The target was a DUF1033 family protein from Planomicrobium sp. YIM 101495: MYEVIYMKADYEPWWQFDGWEEEVIERCEFADLAAATAHFDNLRKQYTQKYPKVAAKDGKFLAFWSHDEKEYCEACEENLQMYHGLFIMNNGNVEKCF

The starting binder was a nanobody, numbered sequentially along its chain: QVQLQESGGGLVQAGGSLRLSCAVSGSDFRILISGWYRQAPGKQREFVASISIKGRTIYRDSVKGRFTISRDNAKNTVYLQMNSLKPEDTAVYYCNAVVGLGGNPHELYLYWGQGTQVTVSS

The predicted pose of the binder on its target:
């Protein structure tokens, strides 16, 4: 079972900090990698148009952001950059998809 | 412009504990993410633990439950508490930090320390 994960956090998705699952906005399940990849690619195209910044890691993760999308962290006393992260999971492992 | 200094390494018997510190110094900076890595002779440097600005953590599986990463933002210092040490934990331990600098807050910079030796005798 493959899942396409869209998350929004104050860190890029490749860090995989404990509790990252709490930052997931959308989780879509697919029976095979081809279907998951098609959905992933559709989201990638949408976010490439929506966000001016993009970075990739290890052929597994994408992060999208806009400079003006920041959230204040009271405990940190700092405005934190928000990242829109995309990746595919299979049985707890992140798939290489590009 | 930013410097990292590790301390707290040394020789300890198996089952013992050590606390490593990574002091970050400089002007007009924020530590966003910091972590510990280690390298044994003849091996590749490997991930040990990382901590985010909000205190979220991630650990290498082999140290989970024995090591604890923490940070003190007021002191710009990151710690690695190492308990139940094993001979296979013997390595040079390096800290790193992803830092945001003042005057250019959209650029992130990665800095490394010079390392501290940890030796665990059987």
């Amino acid at each position: 079972m493959y899942e396409v994960i869209y998350m929004k956090a104050d860190y890029e998705p490749w860090w995989q900090f404990d509790g990252w699952e709490e930052e997931v906005i959308e989780r879509c399940e697919f029976a095979d990698l081809a279907a998951a990849t098609a959905h992933f690619d559709n989201l990638r195209k949408q976010y490439t148009q929506k966000y001016p910044k993009v970075a990739a890691k290890d052929g597994k993760f994408l992060a999208f952001w806009s400079h003006d999308e920041k959230e204040y962290c009271e405990a940190c006393e700092e405005n934190l950059q928000m990242y829109h992260g995309l990746f595919i999971m299979n049985n707890g492992n992140v798939e290489k998809c590009f | 412009q930013v410097q990292l200094q590790e301390s707290g390494g040394g020789l300890v018997q198996a089952g013992g504990s050590l606390r490593l510190s990574c002091a970050v110094s400089g002007s007009d900076f924020r530590i966003l993410i910091s972590g510990w890595y280690r390298q044994a002779p003849g091996k590749q440097r490997e991930f040990v633990a990382s901590i985010s600005i909000k205190g979220r953590t991630i650990y290498r599986d082999s140290v989970k439950g024995r090591f604890t990463i923490s940070r003190d933002n007021a002191k710009n210092t990151v710690y690695l508490q190492m308990n139940s040490l094993k001979p296979e934990d013997t390595a040079v331990y390096y800290c790193n930090a992803v830092v945001g600098l003042g005057g250019n807050p959209h650029e992130l910079y990665l800095y490394w320390g010079q390392g501290t030796q940890v030796t665990v005798s059987s």

At one side of the site, the target's aromatic Trp15 and Phe17 met binder Ile33 in CDR1 and several CDR2 residues. At another, target Cys73, Cys76 and Leu80 met binder Ile53 and Lys54. Binder Arg30, Lys54 and Arg56 formed salt bridges with target Glu78, Asp10 and Glu22, respectively.

All structures and outcomes here came from computed models of the interface, not from measurements. Each step made two replacements in the incumbent, the best binder up to that point.

## Step 1: Ser52Arg and Ile58Leu

With Ser52Arg and Ile58Leu, the nanobody was predicted to bind far worse, and the starting design remained the incumbent. Both CDR2 positions had rested against target Phe17, with Ile58 also touching target Gln16. The variant could not be placed reliably, so crowding by the long arginine was only a guess.

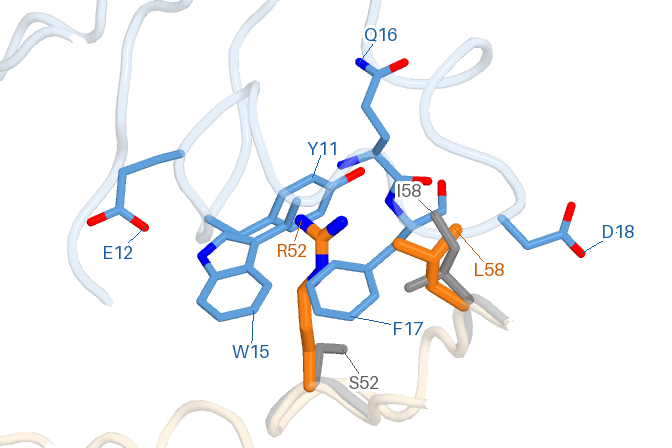
Ser52Arg and Ile58Leu overlaid on the earlier pose near Gln16 and Phe17, with old side chains gray, new ones orange and target residues blue. Throughout, dashed lines are the polar contacts of just the one model drawn; a bond that most other predictions lack is treated as absent in the text.

## Step 2: Pro105Thr and Leu108Arg

Pro105Thr and Leu108Arg were predicted to improve binding, and both were carried forward. These CDR3 positions had hardly engaged the target. Thr105, with hydrogen-bond donors that proline lacks, bonded to the backbone of target Asn79 and Gln81 and lay against Glu78. Arg108 formed a salt bridge with target Glu12 and hydrogen bonds to Tyr83 and the Asp10 backbone. Either replacement could have supplied the gain.

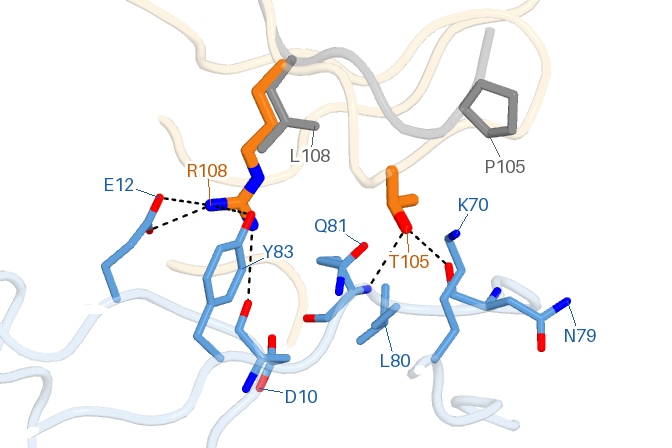
Pro105Thr and Leu108Arg near target Glu12, Asn79, Gln81 and Tyr83, with the old binder overlaid on the new pose.

## Step 3: Ser50Lys and Ile58Val

Predicted binding was worse after Ser50Lys and Ile58Val. Lys50 kept serine's contacts with target Trp15 and Phe17 and added a hydrogen bond to the Trp15 backbone, while the shorter Val58 lost target Gln16. Holding a charge against aromatic rings may have cost more than the new bond returned.

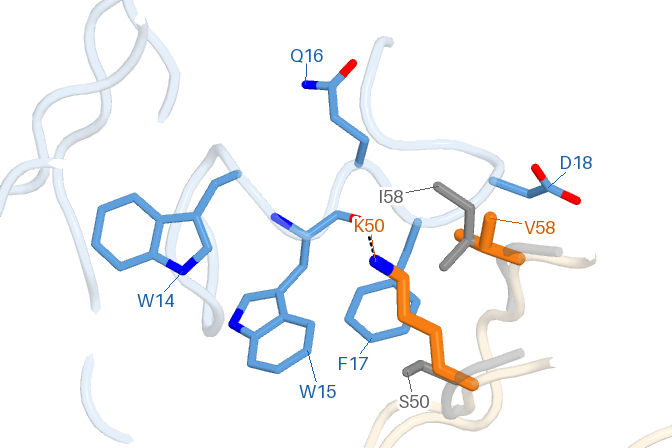
Ser50Lys and Ile58Val beside target Trp15, Gln16 and Phe17.

## Step 4: Ser50Ala and Ser52Arg

The Ser50Ala and Ser52Arg variant was predicted to bind far worse. Both serines had touched target Phe17, and no dependable pose remained. Arg52 had now accompanied that result twice, suggesting too little room for it.

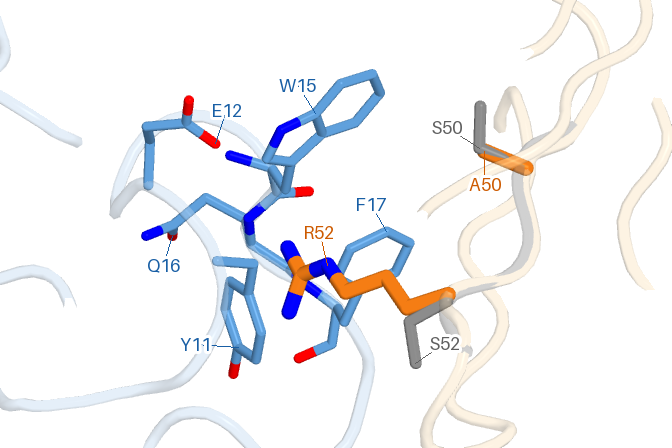
Ser50Ala and Ser52Arg overlaid on the earlier pose near target Trp15 and Phe17.

## Step 5: Ile53Met and Arg56Asn

Ile53Met with Arg56Asn gave worse predicted binding. Met53 still touched target Cys76 and Leu80 and also reached Glu78. The short, neutral Asn56 kept target Phe17 but lost Asp18 and the Glu22 salt bridge. Binder Lys54 also lost its bridge to target Asp10, so weaker charge pairing was a plausible cause.

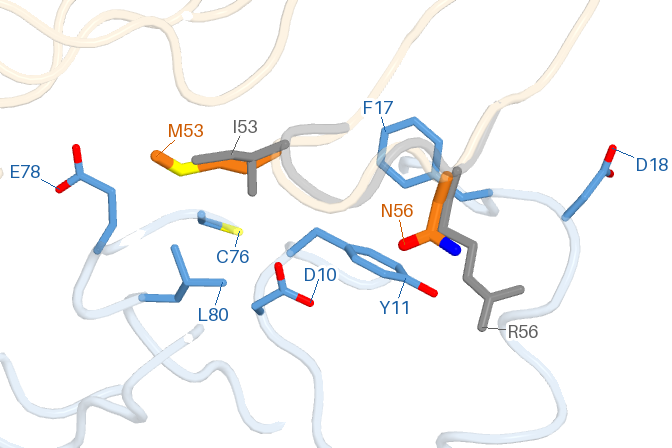
Ile53Met and Arg56Asn with target Phe17, Asp18, Cys76 and Leu80.

## Step 6: Lys54Tyr and His106Val

After Lys54Tyr and His106Val, the nanobody was expected to bind far worse. Lys54 had paired with target Asp10, and His106 in CDR3 had hydrogen-bonded to target Lys70. Tyrosine lacks the charge and valine the polar ring for those roles, but the variant's placement was too uncertain to interpret.

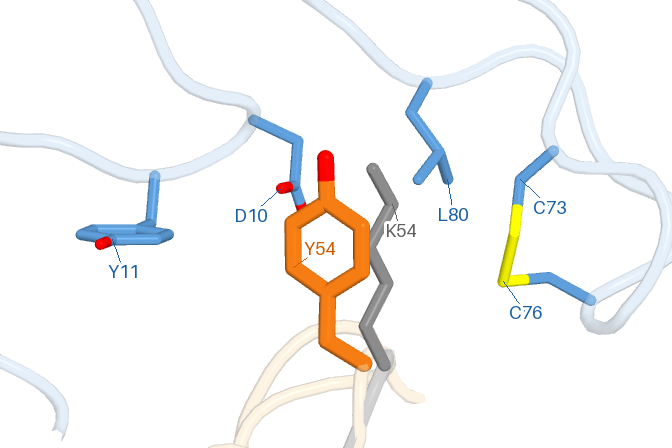
Lys54Tyr overlaid on the earlier pose near target Asp10 and Cys73.

## Step 7: Ser50Ile and Thr105Phe

Ser50Ile and Thr105Phe were predicted to bind worse than the incumbent. Ile50 met the same target rings as serine had. Phe105 stayed against target Glu78 but lost the hydrogen bonds to the Asn79 and Gln81 backbone, suggesting that threonine's hydroxyl was more useful there than hydrophobic bulk.

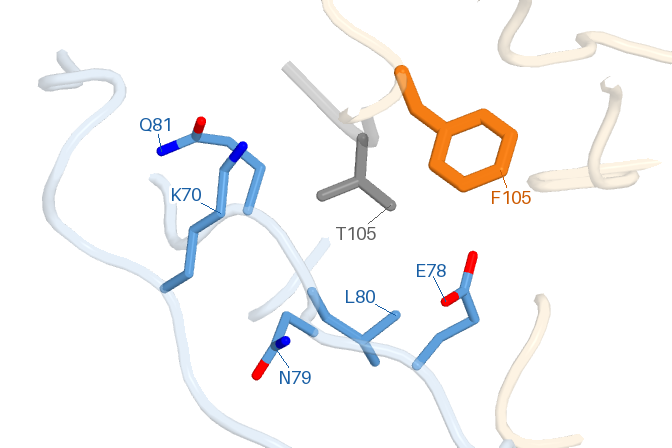
Thr105Phe beside target Glu78, Asn79 and Gln81.

## Step 8: Ile53Val and Thr57His

Together, Ile53Val and Thr57His worsened predicted binding. Val53 still touched target Cys76 and Leu80, and His57 kept the hydrogen bonds to target Asp18, which used the binder's backbone. The unchanged contacts left the decline unexplained.

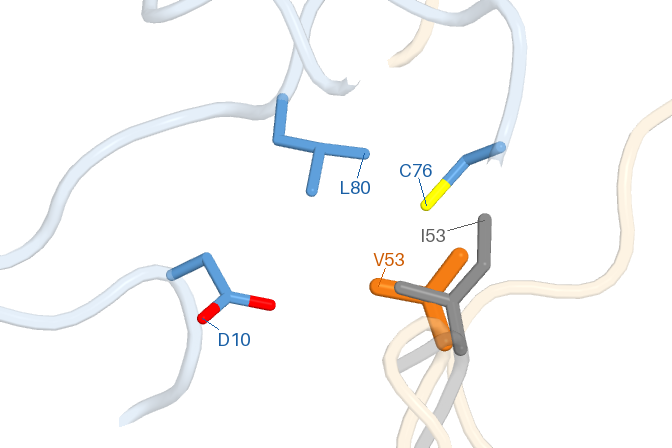
Ile53Val near target Cys76 and Leu80.

## Step 9: Ile33Phe and Ser52His

Far worse binding was predicted for Ile33Phe with Ser52His. Both rings kept the old contacts and reached target Tyr11, and His52 hydrogen-bonded to target Asp10. Binder Ser50, however, lost target Phe17. The extra bulk may have disturbed a close fit despite adding contacts.

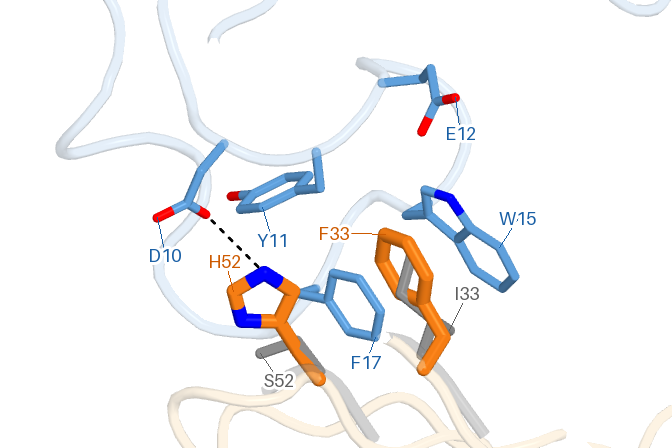
Ile33Phe and Ser52His among target Asp10, Tyr11, Trp15 and Phe17.

## Step 10: Arg30Ile and Gly102Pro

The variant with Arg30Ile and Gly102Pro was predicted to bind better and became the incumbent. Ile30 in CDR1 still lay against target Glu78, although the salt bridge was gone. Pro102 only grazed Glu78, where glycine had made no lasting contact, but the backbone of binder Gly103 gained a hydrogen bond to that glutamate. Proline may have stiffened CDR3 in a useful shape, though its effect could not be separated from isoleucine's.

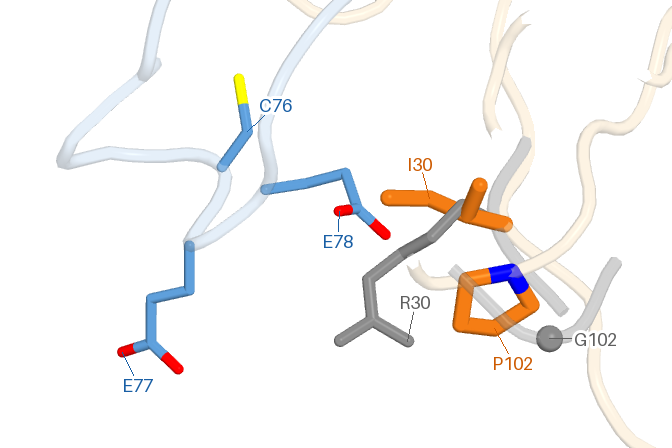
Arg30Ile and Gly102Pro near target Glu78.

## Step 11: Arg56Ile and Arg108Phe

Arg56Ile and Arg108Phe made predicted binding far worse. Ile56 retained only target Phe17, while Phe108 touched target Gln81 in place of Glu12 and Tyr83. The salt bridges to target Glu22 and Glu12 both vanished, and binder Thr57 lost a hydrogen bond to target Asp18. Hydrophobic side chains seemed a poor exchange on this acidic surface.

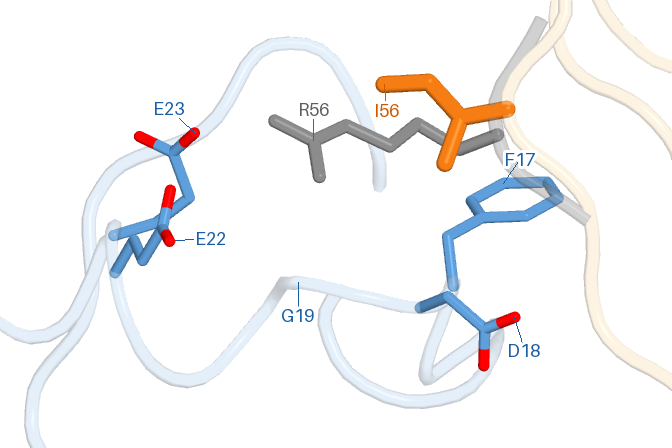
Arg56Ile near target Phe17, Asp18 and Glu22.

## Step 12: Ile33Leu and Ile58Val

With Ile33Leu and Ile58Val, the design was predicted to bind far worse. Both positions kept their partners among target Trp15, Gln16 and Phe17. Elsewhere, binder Arg56, Thr57 and His106 each lost an interaction, so altered branching and size may have shifted how the nanobody sat.

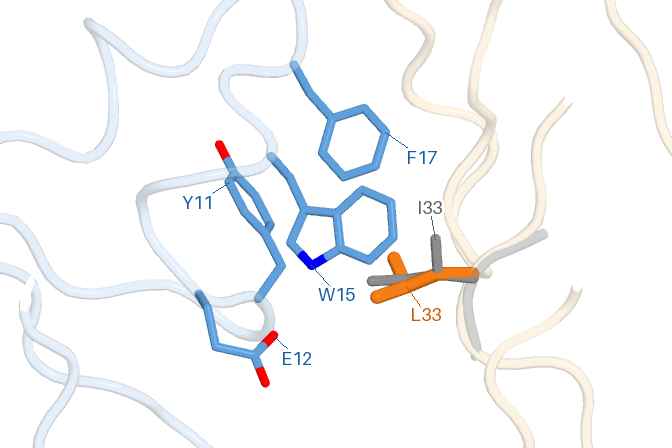
Ile33Leu beside target Trp15 and Phe17.

## Step 13: Asn104Tyr and Arg108Thr

Asn104Tyr and Arg108Thr left predicted binding about the same, and neither was kept. Asn104 had only brushed target Lys70, and neither new residue held a consistent contact. Losing Arg108's bonds to target Glu12 and Tyr83 at so little cost suggested that Thr105 had mattered more in step 2, and the loss of Arg56 more in step 11.

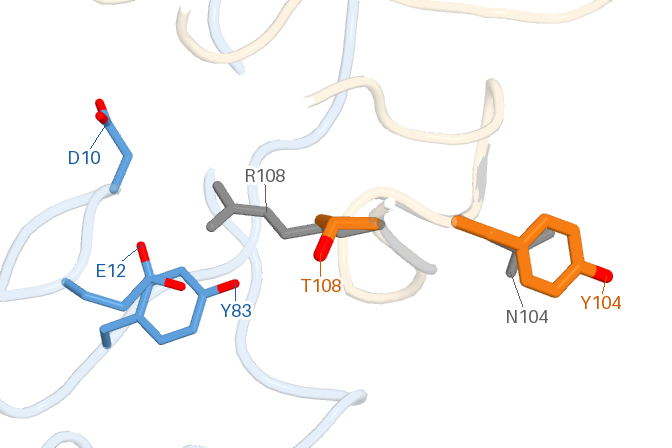
Asn104Tyr and Arg108Thr, with target Asp10, Glu12 and Tyr83.

## Step 14: Ser52Val and Ile53Met

The prediction for Ser52Val with Ile53Met was far worse binding. The original residues had touched target Phe17, Cys76 and Leu80, and the variant had no trustworthy pose. Met53 had allowed one in step 5, so suspicion fell on valine, perhaps already too bulky for position 52.

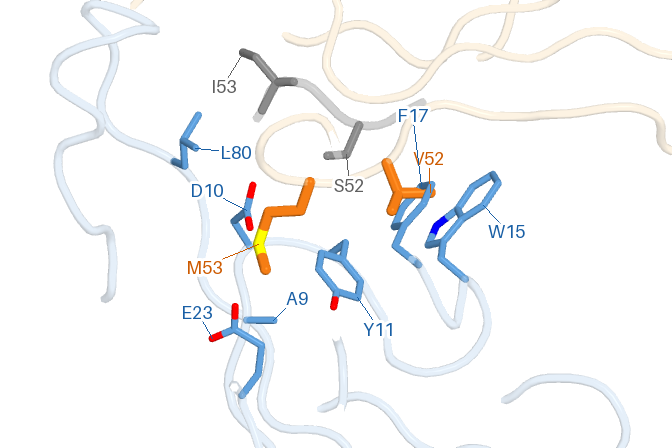
Ser52Val and Ile53Met overlaid on the earlier pose near target Phe17 and Leu80.

## Step 15: Lys54Arg and Ile58Ala

Lys54Arg with Ile58Ala was predicted to bind about as well as the incumbent, which stayed in place. Arg54 kept target Cys73 and formed a salt bridge with Asp10, which this incumbent's lysine merely touched. Ala58 kept target Phe17 but lost Gln16. Either both replacements were tolerated or their effects cancelled.

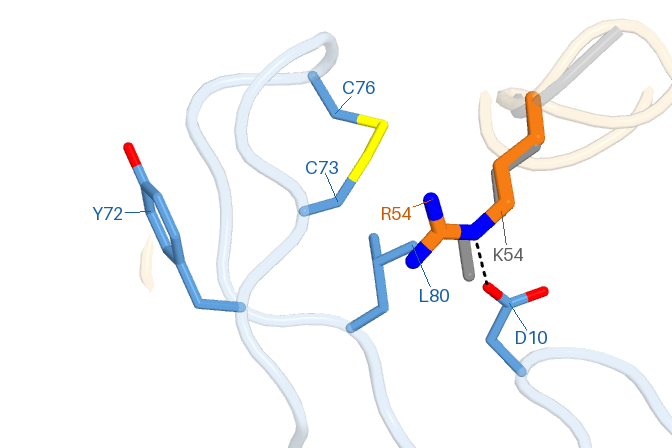
Lys54Arg near target Asp10 and Cys73.

## Step 16: Lys54Tyr and Thr105Lys

Lys54Tyr and Thr105Lys were predicted to bind far worse. They removed the positive charge beside target Asp10 and the threonine that bonded to the target backbone. As with Tyr54 in step 6, no reliable pose emerged, hinting that a neutral ring fitted poorly there.

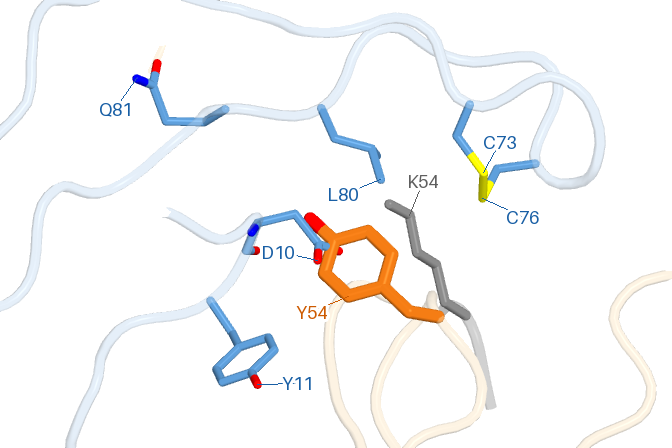
Lys54Tyr overlaid on the earlier pose near target Asp10, Cys73 and Leu80.

## What the predictions favored

The best design came from step 10 and carried Arg30Ile, Gly102Pro, Pro105Thr and Leu108Arg. It had a confidently modelled interface and was predicted to bind far better than the start: QVQLQESGGGLVQAGGSLRLSCAVSGSDFIILISGWYRQAPGKQREFVASISIKGRTIYRDSVKGRFTISRDNAKNTVYLQMNSLKPEDTAVYYCNAVVGLPGNTHERYLYWGQGTQVTVSS

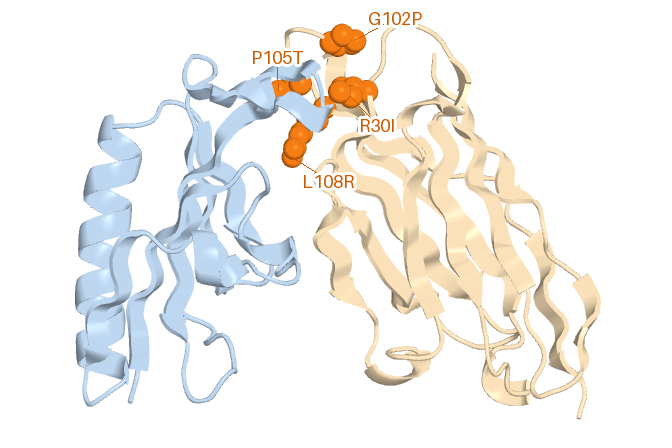
The final complex, with the target pale blue, the binder pale orange and side chains differing from the start as orange spheres.

Because replacements came in pairs, single-position preferences remained inferences. Around target Trp15 and Phe17, the predictions favored binder Ile33 and small serines at 50 and 52, with position 58 less clear-cut. Binder Ile53 suited target Cys76 and Leu80. Positive side chains were favored at binder 54, near target Asp10, and at 56, near target Glu22, while the backbone of binder 57 held target Asp18.

Along the target strand from Glu78 to Gln81, the predictions favored hydrogen bonds from binder Thr105 and the Gly103 backbone, with Ile30 and Pro102 alongside and His106 reaching target Lys70. The salt bridges from binder positions 30 and 108 appeared dispensable. The replacements to avoid were anything larger than serine at 52, tyrosine at 54, uncharged residues at 56, bulky ones at 105, and even modest reshaping of Ile33.